# Mutations in a minibinder against a primase/polymerase domain

The target is an Actinomycetes DNA primase/polymerase bifunctional N-terminal domain-containing protein: MTAVARGSRSRCLAGDHRVALRALRAAAENYAARGWPVLPGPVCDGLTTWDPVSFELLGGRESSASRSEATVDRRVVSEWWAVHRQAILAPVGEHFDVVRAPTHLGWRALAAFDGGRPLGPMALSPHGAFFFVEPGTCGEHELASGVEVFSPGDLVVLPPSRVVGGVVWWRISPVDREALGDGAGIVGKLAELSAGSA

The starting design is a 78-residue minibinder: SKNYKYATAKEVSEMLDLWAEGNGLTEEQAEIVKEGFDVYADTKSIKKLREFLASKGLTEQQINDISYFIVNLYKEVN

A model of the two together, with the target as the first chain:
Amino acid sequence: MTAVARGSRSRCLAGDHRVALRALRAAAENYAARGWPVLPGPVCDGLTTWDPVSFELLGGRESSASRSEATVDRRVVSEWWAVHRQAILAPVGEHFDVVRAPTHLGWRALAAFDGGRPLGPMALSPHGAFFFVEPGTCGEHELASGVEVFSPGDLVVLPPSRVVGGVVWWRISPVDREALGDGAGIVGKLAELSAGSA
Amino acid sequence: SKNYKYATAKEVSEMLDLWAEGNGLTEEQAEIVKEGFDVYADTKSIKKLREFLASKGLTEQQINDISYFIVNLYKEVN
């Protein structure tokens, strides 16, 4: 029997749970409606995940065996998020590519473009900034230190998923910015900003 | 108030505010986060950072999230 102190944070989680679950379910359904296939990832409590491959999820990856279940079928998506606050995972490569950058470079890129073109949707997380770009536009450029371009079939974690260290959230939402970014423009700017910071 | 190797103090302050906003913290809690960054930057001690945050009445989850972000941001900008 676990004792819980008066008004402890663990008791507050029940109300927050329903709000968070509703937000995840709505977001997952909206991604599916947008044509972005999704699948459920692990549940995170801030320190641990329920899945033994938790470190791969920090980069938005999961084993290739799991991604074959990704779907845009809203009935399936609704059922997946009926009960548990699972991360929302999406495969990269077909519907968008993803560029991940260290937080400070992502911040500088956001400021340098003044939030405009060539930026598409942009998510932030405790693990960096994630730029959503047109597939195939990143090219074969040398990447600045800490910058990664996801490989086709990799899994990215979508807002408002919970990960170790906090939540993933849209700094530039795909609802507000429908066009994907230009990968070459973003990768080039990140490299430029990285060189200038040293 | 100091600049770091890869970011100014102003840039770090703005990134901490952005993170706090994205994670649903109040304006008062965002100030605690910025003060916590300075505690970590001065001491390089996760223990002292966590003790500071606990002294401000934050939840264990908030302490874990804030500590994780502060440590990673500090490493990133230094």

The site includes a target helix carrying Thr103, His104, Trp107 and Arg108, strands bearing Leu124 and Trp169, and loops around Pro126 and from Arg162 to Val167. The binder meets it mainly through helices 1 and 4. All structures and binding effects here are computed, not measured in a laboratory. Each mutant is made from, and compared with, the best design so far, called the working design.

1. In binder helix 4, Phe69 grazes target Thr103 and Pro126, and Asn72 grazes the same proline. What would you expect from tyrosine in place of Phe69 and lysine in place of Asn72? Predicted binding strengthens, and this becomes the working design. Both new side chains rest against target Pro126, and the lysine also reaches His127. Fuller coverage of this loop probably helps, though this mutant cannot separate the two contributions.

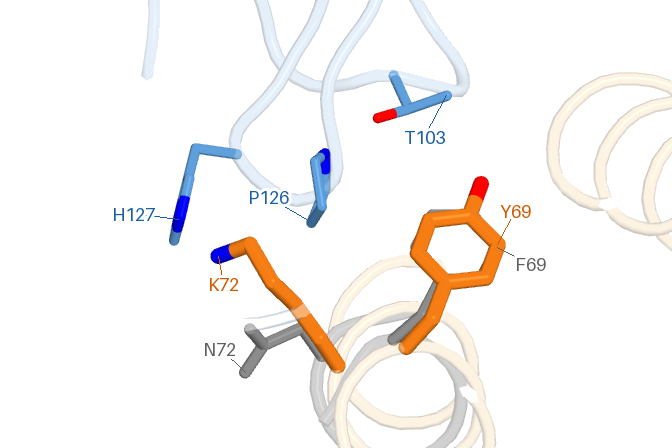
Tyrosine and lysine in place of Phe69 and Asn72, with old side chains gray, new ones orange, and target Thr103, Pro126 and His127 blue. The close-ups each come from a single predicted structure, whose polar contacts are dashed; some don't hold up in repeat predictions, and the text doesn't count them.

2. Binder Leu25, in a loop, and Gln62, in helix 4, make no lasting target contact. Would you keep or cut phenylalanine in place of Leu25 with methionine in place of Gln62, or be indifferent? Indifferent; predicted binding is flat, and the working design stands. Neither replacement engages the target.

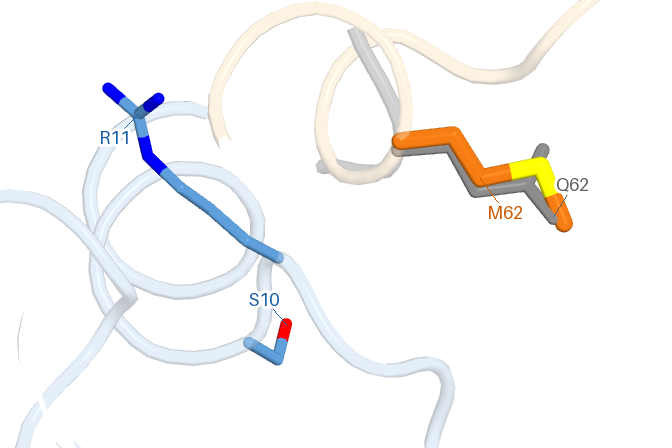
Methionine in place of Gln62, with target Ser10 and Arg11.

3. Binder Ala7, in a loop, brushes target Arg108, while Glu11, in helix 1, forms a salt bridge with it. Is valine in place of Ala7 with leucine in place of Glu11 predicted to strengthen or weaken binding? To weaken it greatly, so both are dropped. Leu11 lies against target Trp107 and Arg108, Val7 has no stable contact, and binder Tyr6 loses its backbone hydrogen bond to Arg108. Nonpolar contact seems a poor substitute for the charge pair.

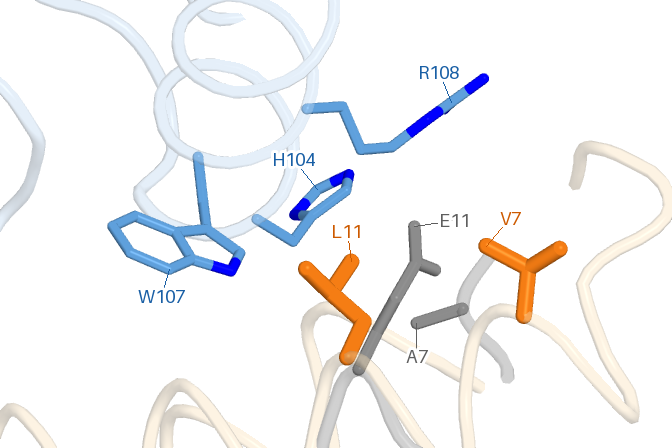
Leucine and valine in place of Glu11 and Ala7, with target His104, Trp107 and Arg108.

4. In binder helix 1, Glu14 hydrogen-bonds to target Trp107, and Asn23 to the backbone of target Val167. With serine in place of Glu14 and isoleucine in place of Asn23, does the binder hold on any differently? Yes, its predicted hold is far weaker, and the mutant is discarded. The serine only skims Trp107, the isoleucine touches Val167 without bonding, and the binder shifts, losing the bond from its Tyr6 to target Arg108. Either missing polar side chain could be responsible.

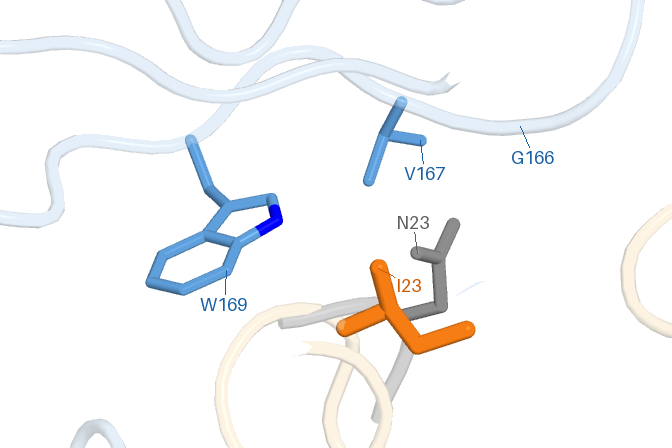
Isoleucine in place of Asn23, with target Gly166, Val167 and Trp169.

5. Binder Gln29, in helix 2, has no regular partner on the target. Would glutamate in place of Gln29 make a stronger or weaker binder? Neither; the prediction is comparable, and the working design stays. The glutamate finds no partner either, which probably leaves its charge idle.

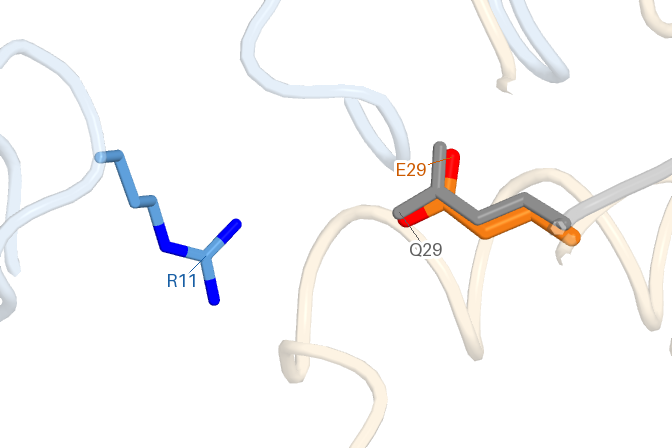
Glutamate in place of Gln29, with target Arg11.

6. Binder Met15, in helix 1, nestles against target Thr103, His104 and Trp107. Is the effect on affinity of alanine in place of Met15 positive, negative or null? Strongly negative in the prediction, so methionine stays. Alanine only just reaches Thr103. The long, flexible, nonpolar methionine apparently fills space against the target helix that a methyl group leaves empty.

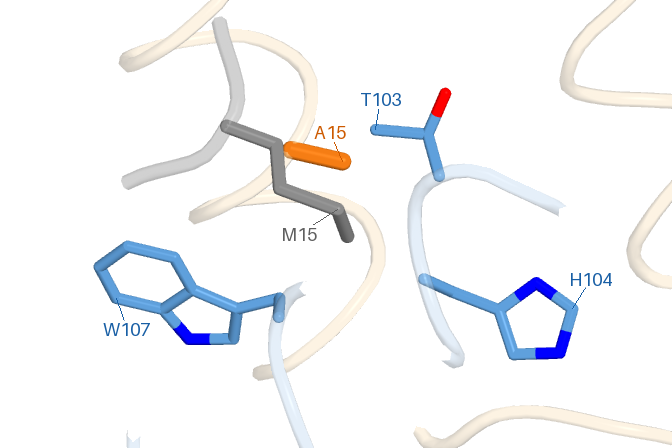
Alanine in place of Met15, with target Thr103, His104 and Trp107.

7. Binder Asn23 bonds to target Val167. Binder Glu76, in helix 4, lies against target Pro102 and hydrogen-bonds to the backbone of Thr103 and His104 and to the histidine's side chain. What should alanine in place of Asn23 and tyrosine in place of Glu76 do to binding? Weaken it severely, by prediction, and neither is kept. The mutant cannot be placed reliably on the target, so its contacts are unknown. Removing two polar anchors together is a plausible cause.

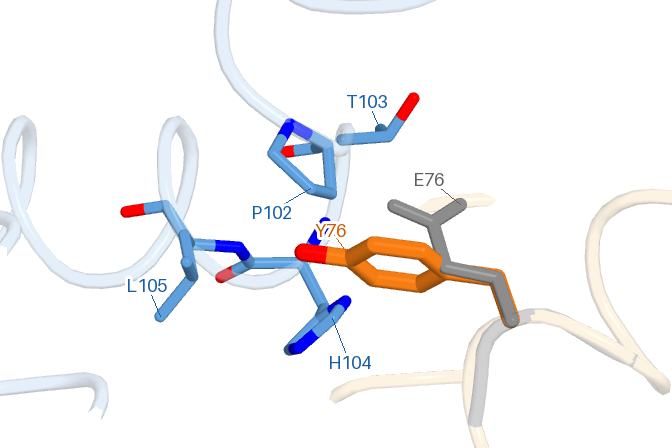
Tyrosine in place of Glu76, overlaid on the earlier pose, with target Pro102, Thr103 and His104.

8. Binder Ile46, in helix 3, lacks steady target contact, while Lys72 leans on target Pro126 and His127. What is your call on threonine in place of Ile46 with alanine in place of Lys72: keep, cut or indifferent? Indifferent; computed binding is level, and the working design is unchanged. Neither new residue engages the target. The lysine's contacts appear dispensable, hinting that Tyr69 mattered more in the first mutant.

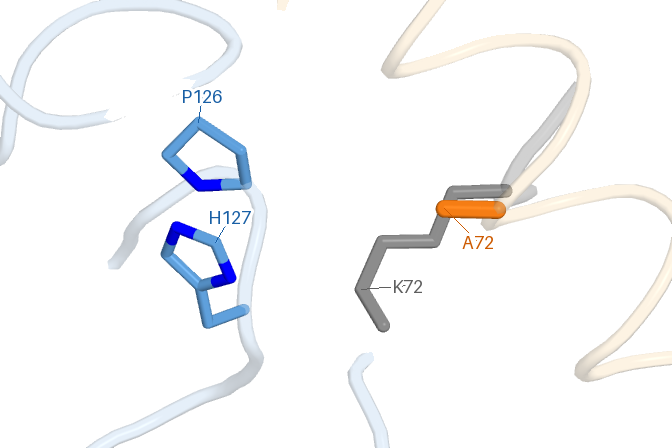
Alanine in place of Lys72, with target Pro126 and His127.

9. In binder helix 4, Asp65 forms a salt bridge with target Arg162, and Tyr68 covers target Pro126, His127, Val164 and Gly165, hydrogen-bonding to the histidine. Will asparagine in place of Asp65 and arginine in place of Tyr68 strengthen or weaken binding? They are predicted to weaken it sharply and are rejected. No trustworthy arrangement of the complex emerges. Losing the acid, losing the ring or adding positive charge near an arginine could each contribute.

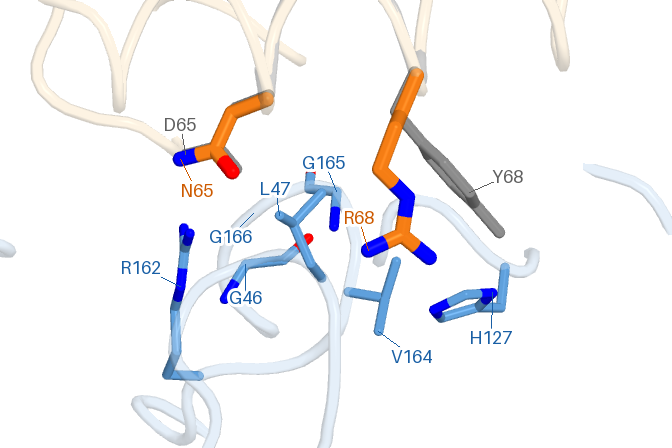
Arginine and asparagine in place of Tyr68 and Asp65, overlaid on the earlier pose, with target His127, Arg162, Val164 and Gly165.

10. Binder Trp19, in helix 1, hydrogen-bonds to the backbone of target Gly165. Does tyrosine in place of Trp19 change the binder's hold? Yes, it is predicted to hold on better, and Tyr19 joins the working design. Tyrosine bonds to the same glycine, while binder Leu18 loses contact with target Leu124. The smaller ring may fit more easily, but the contacts do not explain the gain.

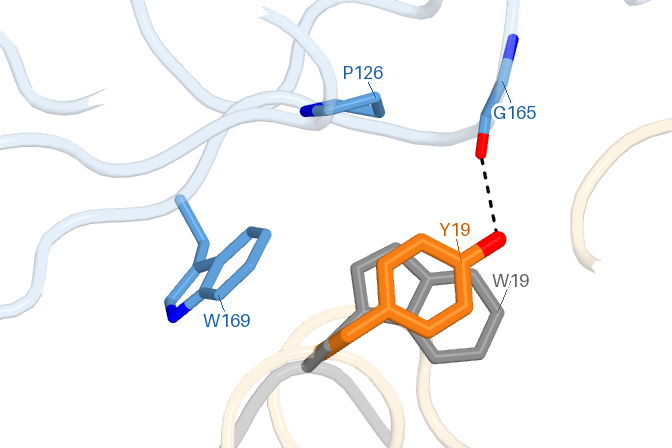
Tyrosine in place of Trp19, with target Pro126, Gly165 and Trp169.

11. Binder Glu14 both touches and hydrogen-bonds to target Trp107. With aspartate in place of Glu14, would you call the binder stronger or weaker? Neither; modelled binding is much as before, and glutamate remains. The shorter acid keeps the contact without the hydrogen bond, suggesting that this bond matters little.

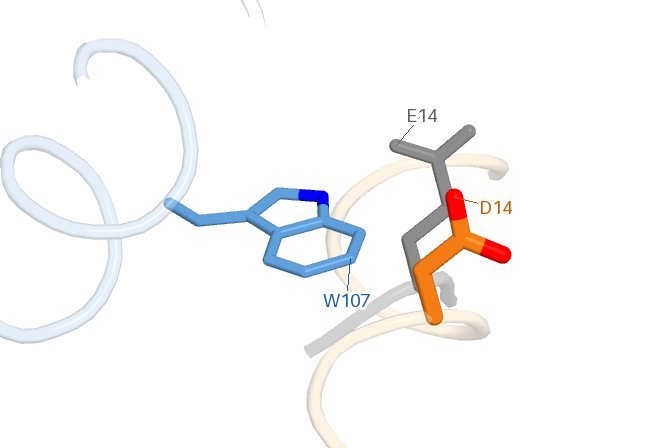
Aspartate in place of Glu14, with target Trp107.

12. Binder Lys5, in a loop, has no stable target contact, and Leu18, in helix 1, sits against target Trp107. Is the effect of phenylalanine in place of Lys5 and histidine in place of Leu18 positive, negative or null? Very negative for predicted affinity, so both are discarded. His18 still meets Trp107, and Phe5 finds no partner. Binder Val77 gains contact with target His104, but binder Glu14 and Glu76 lose their hydrogen bonds to the side chains of Trp107 and His104, respectively. Histidine may unsettle the interface, though the contacts give no clear cause.

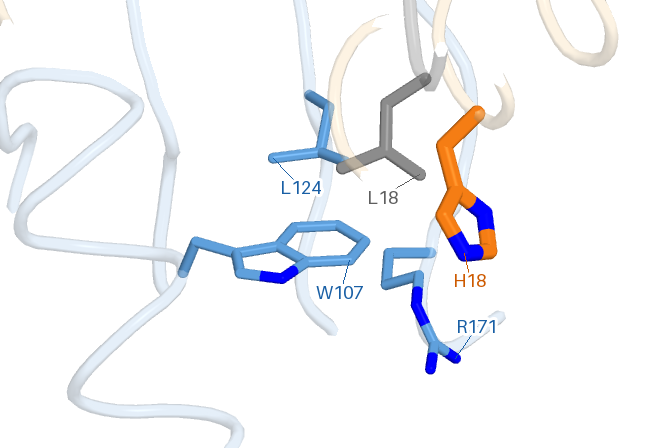
Histidine in place of Leu18, with target Trp107, Leu124 and Arg171.

13. Binder Glu11 pairs with target Arg108, and Asn64, in helix 4, touches target Leu47. What would you expect of lysine in place of Glu11 and serine in place of Asn64? Much weaker predicted binding, and neither is carried forward. Lys11 merely brushes target Trp107, Ser64 loses touch, and binder Tyr6 no longer bonds to Arg108. As with leucine at position 11, the missing salt bridge is a likely cause, perhaps compounded here by repulsion.

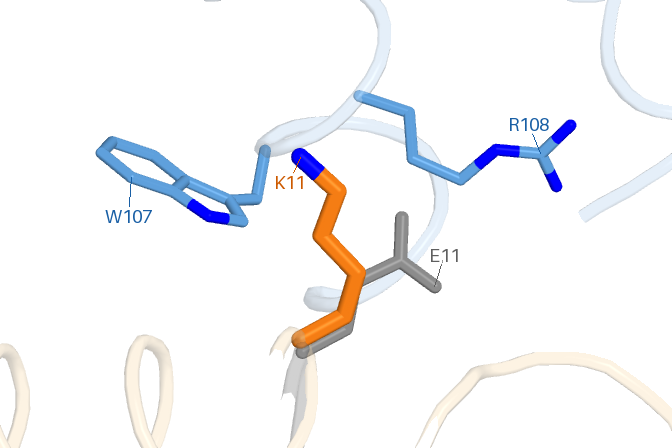
Lysine in place of Glu11, with target Trp107 and Arg108.

14. Binder Leu18 contacts target Trp107, and Lys72 contacts target Pro126 and His127. Would you keep, cut or shrug at glutamate in place of Leu18 with arginine in place of Lys72? Keep; predicted binding improves, and both enter the working design. Glu18 fits against target Trp107, Leu124 and Trp169, hydrogen-bonds to Trp169 and forms a salt bridge with Arg171. Binder Arg72 touches His127 and bonds to the Pro126 backbone, despite the like charge of target Arg100 nearby, and binder Val77 meets target His104. The new charge pair is an attractive explanation, but neither mutation is tested alone.

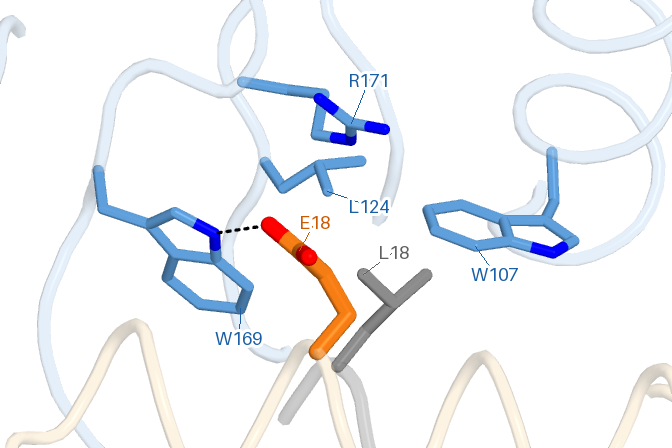
Glutamate in place of Leu18, with target Trp107, Leu124, Trp169 and Arg171.

15. In the binder's opening loop, Lys2 has no lasting target contact, while Tyr6 rests on target Ser197 and makes a backbone hydrogen bond to Arg108. Is arginine in place of Lys2 with aspartate in place of Tyr6 predicted to strengthen or weaken binding? To weaken it greatly, so the mutant is dropped. Neither replacement engages the target, and the binder moves, parting its Glu11 from Arg108 and breaking its Glu14 bond to target Trp107. The tyrosine ring may help position this end of the binder.

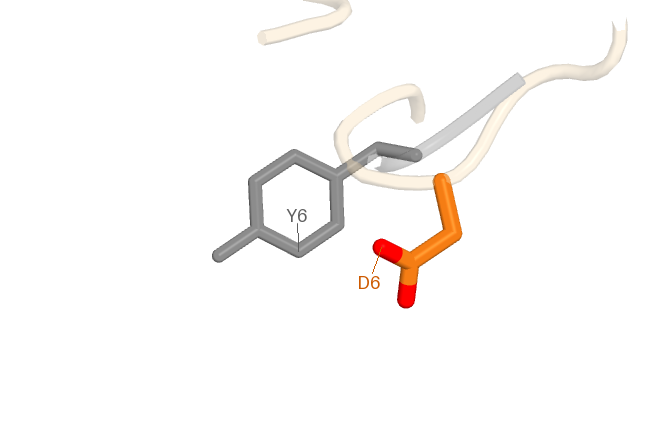
Aspartate in place of Tyr6, with the earlier binder overlaid on the mutant's pose.

16. Binder Glu27, in helix 2, grazes target Arg6, and Leu58, in a binder loop, has no steady partner. With tryptophan in place of both Glu27 and Leu58, does the binder hold on differently? Not really; the prediction is about the same, and the working design stands. Binder Tyr68 gains a hydrogen bond to target His127, but neither tryptophan settles on the target, so their bulk seems to go unused.

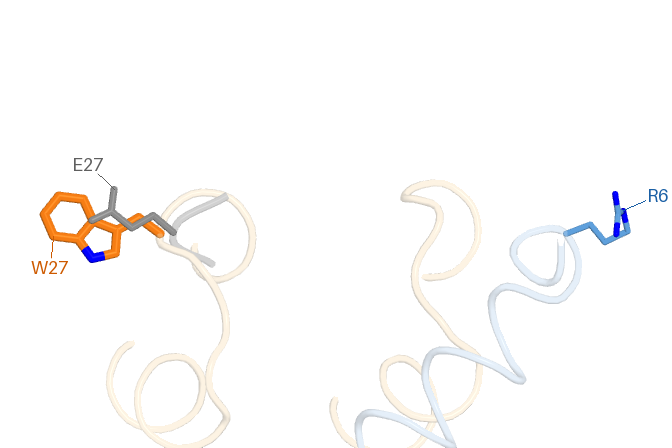
Tryptophan in place of Glu27, with target Arg6.

17. Binder Glu76 touches target Pro102 and bonds to the backbone of Thr103 and His104. Would tyrosine in place of Glu76, on its own, give a stronger or weaker binder? A far weaker one, by prediction, so glutamate stays. The binder shifts, the tyrosine lands on target Leu47, and binder Tyr6 and Glu11 lose their links to target Arg108. A carboxylate suits the exposed backbone NH groups at the start of a helix, and tyrosine probably cannot reproduce that cap.

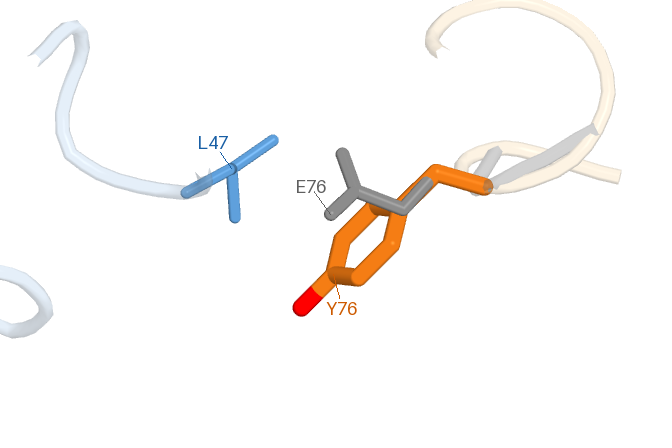
Tyrosine in place of Glu76, with target Leu47 and the earlier binder overlaid on the mutant's pose.

18. Binder Thr26, in a loop, and Ala30, in helix 2, both skim target Arg6. Is the effect of glutamate in place of Thr26 and glycine in place of Ala30 positive, negative or null? Essentially null for computed affinity, and neither is adopted. Both faint contacts fade, suggesting that they contribute little.

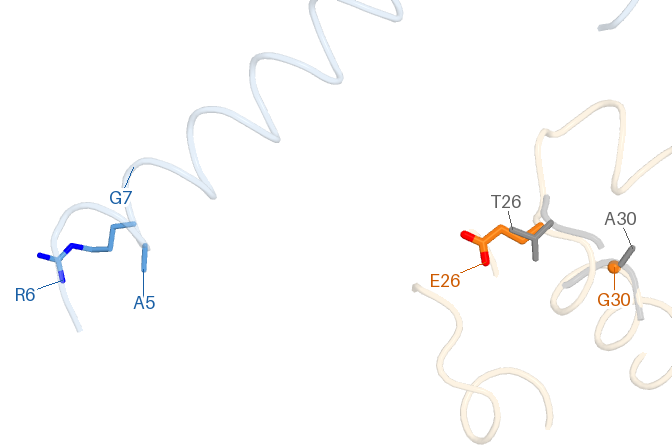
Glutamate and glycine in place of Thr26 and Ala30, with target Ala5, Arg6 and Gly7.

The best design is mutant 14, which carries Glu18, Tyr19, Tyr69 and Arg72. It has a confidently modelled interface and is predicted to bind far better than the starting design.

Its sequence is: SKNYKYATAKEVSEMLDEYAEGNGLTEEQAEIVKEGFDVYADTKSIKKLREFLASKGLTEQQINDISYYIVRLYKEVN

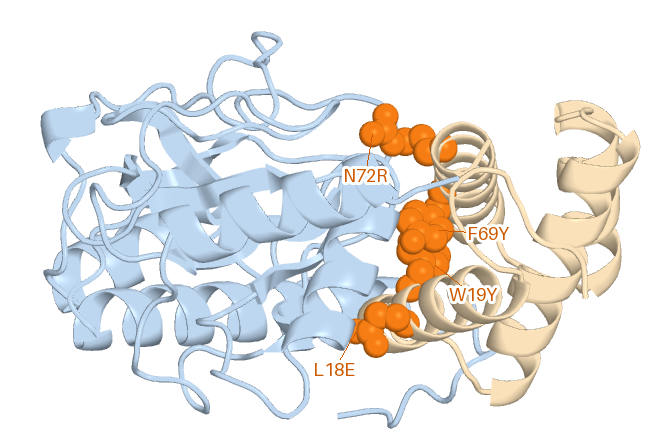
The final complex, with the target pale blue, the binder pale orange and the side chains that differ from the start as orange spheres.

Against the target helix, the predictions favor a long nonpolar side chain at binder position 15 and a capping glutamate at 76, each supported by a single mutation. Tyrosine is also preferred to tryptophan at 19, beside target Gly165 and Trp169.

With less certainty, because the mutations come in pairs, they favor acids at binder positions 11, 18 and 65, facing target Arg108, Arg171 and Arg162 respectively. The same caution applies to binder Tyr68 and Tyr69 over target Pro126, binder Tyr6 by target Ser197, and binder Asn23 bonding to target Val167. Arginine is accommodated at binder position 72, although alanine there does about as well as lysine.

The predictions argue against cutting binder Met15 back to alanine, putting a ring at 76, or neutralizing or reversing the acids that pair with target arginines. Adding bulk or charge at positions with little target contact brings no predicted benefit.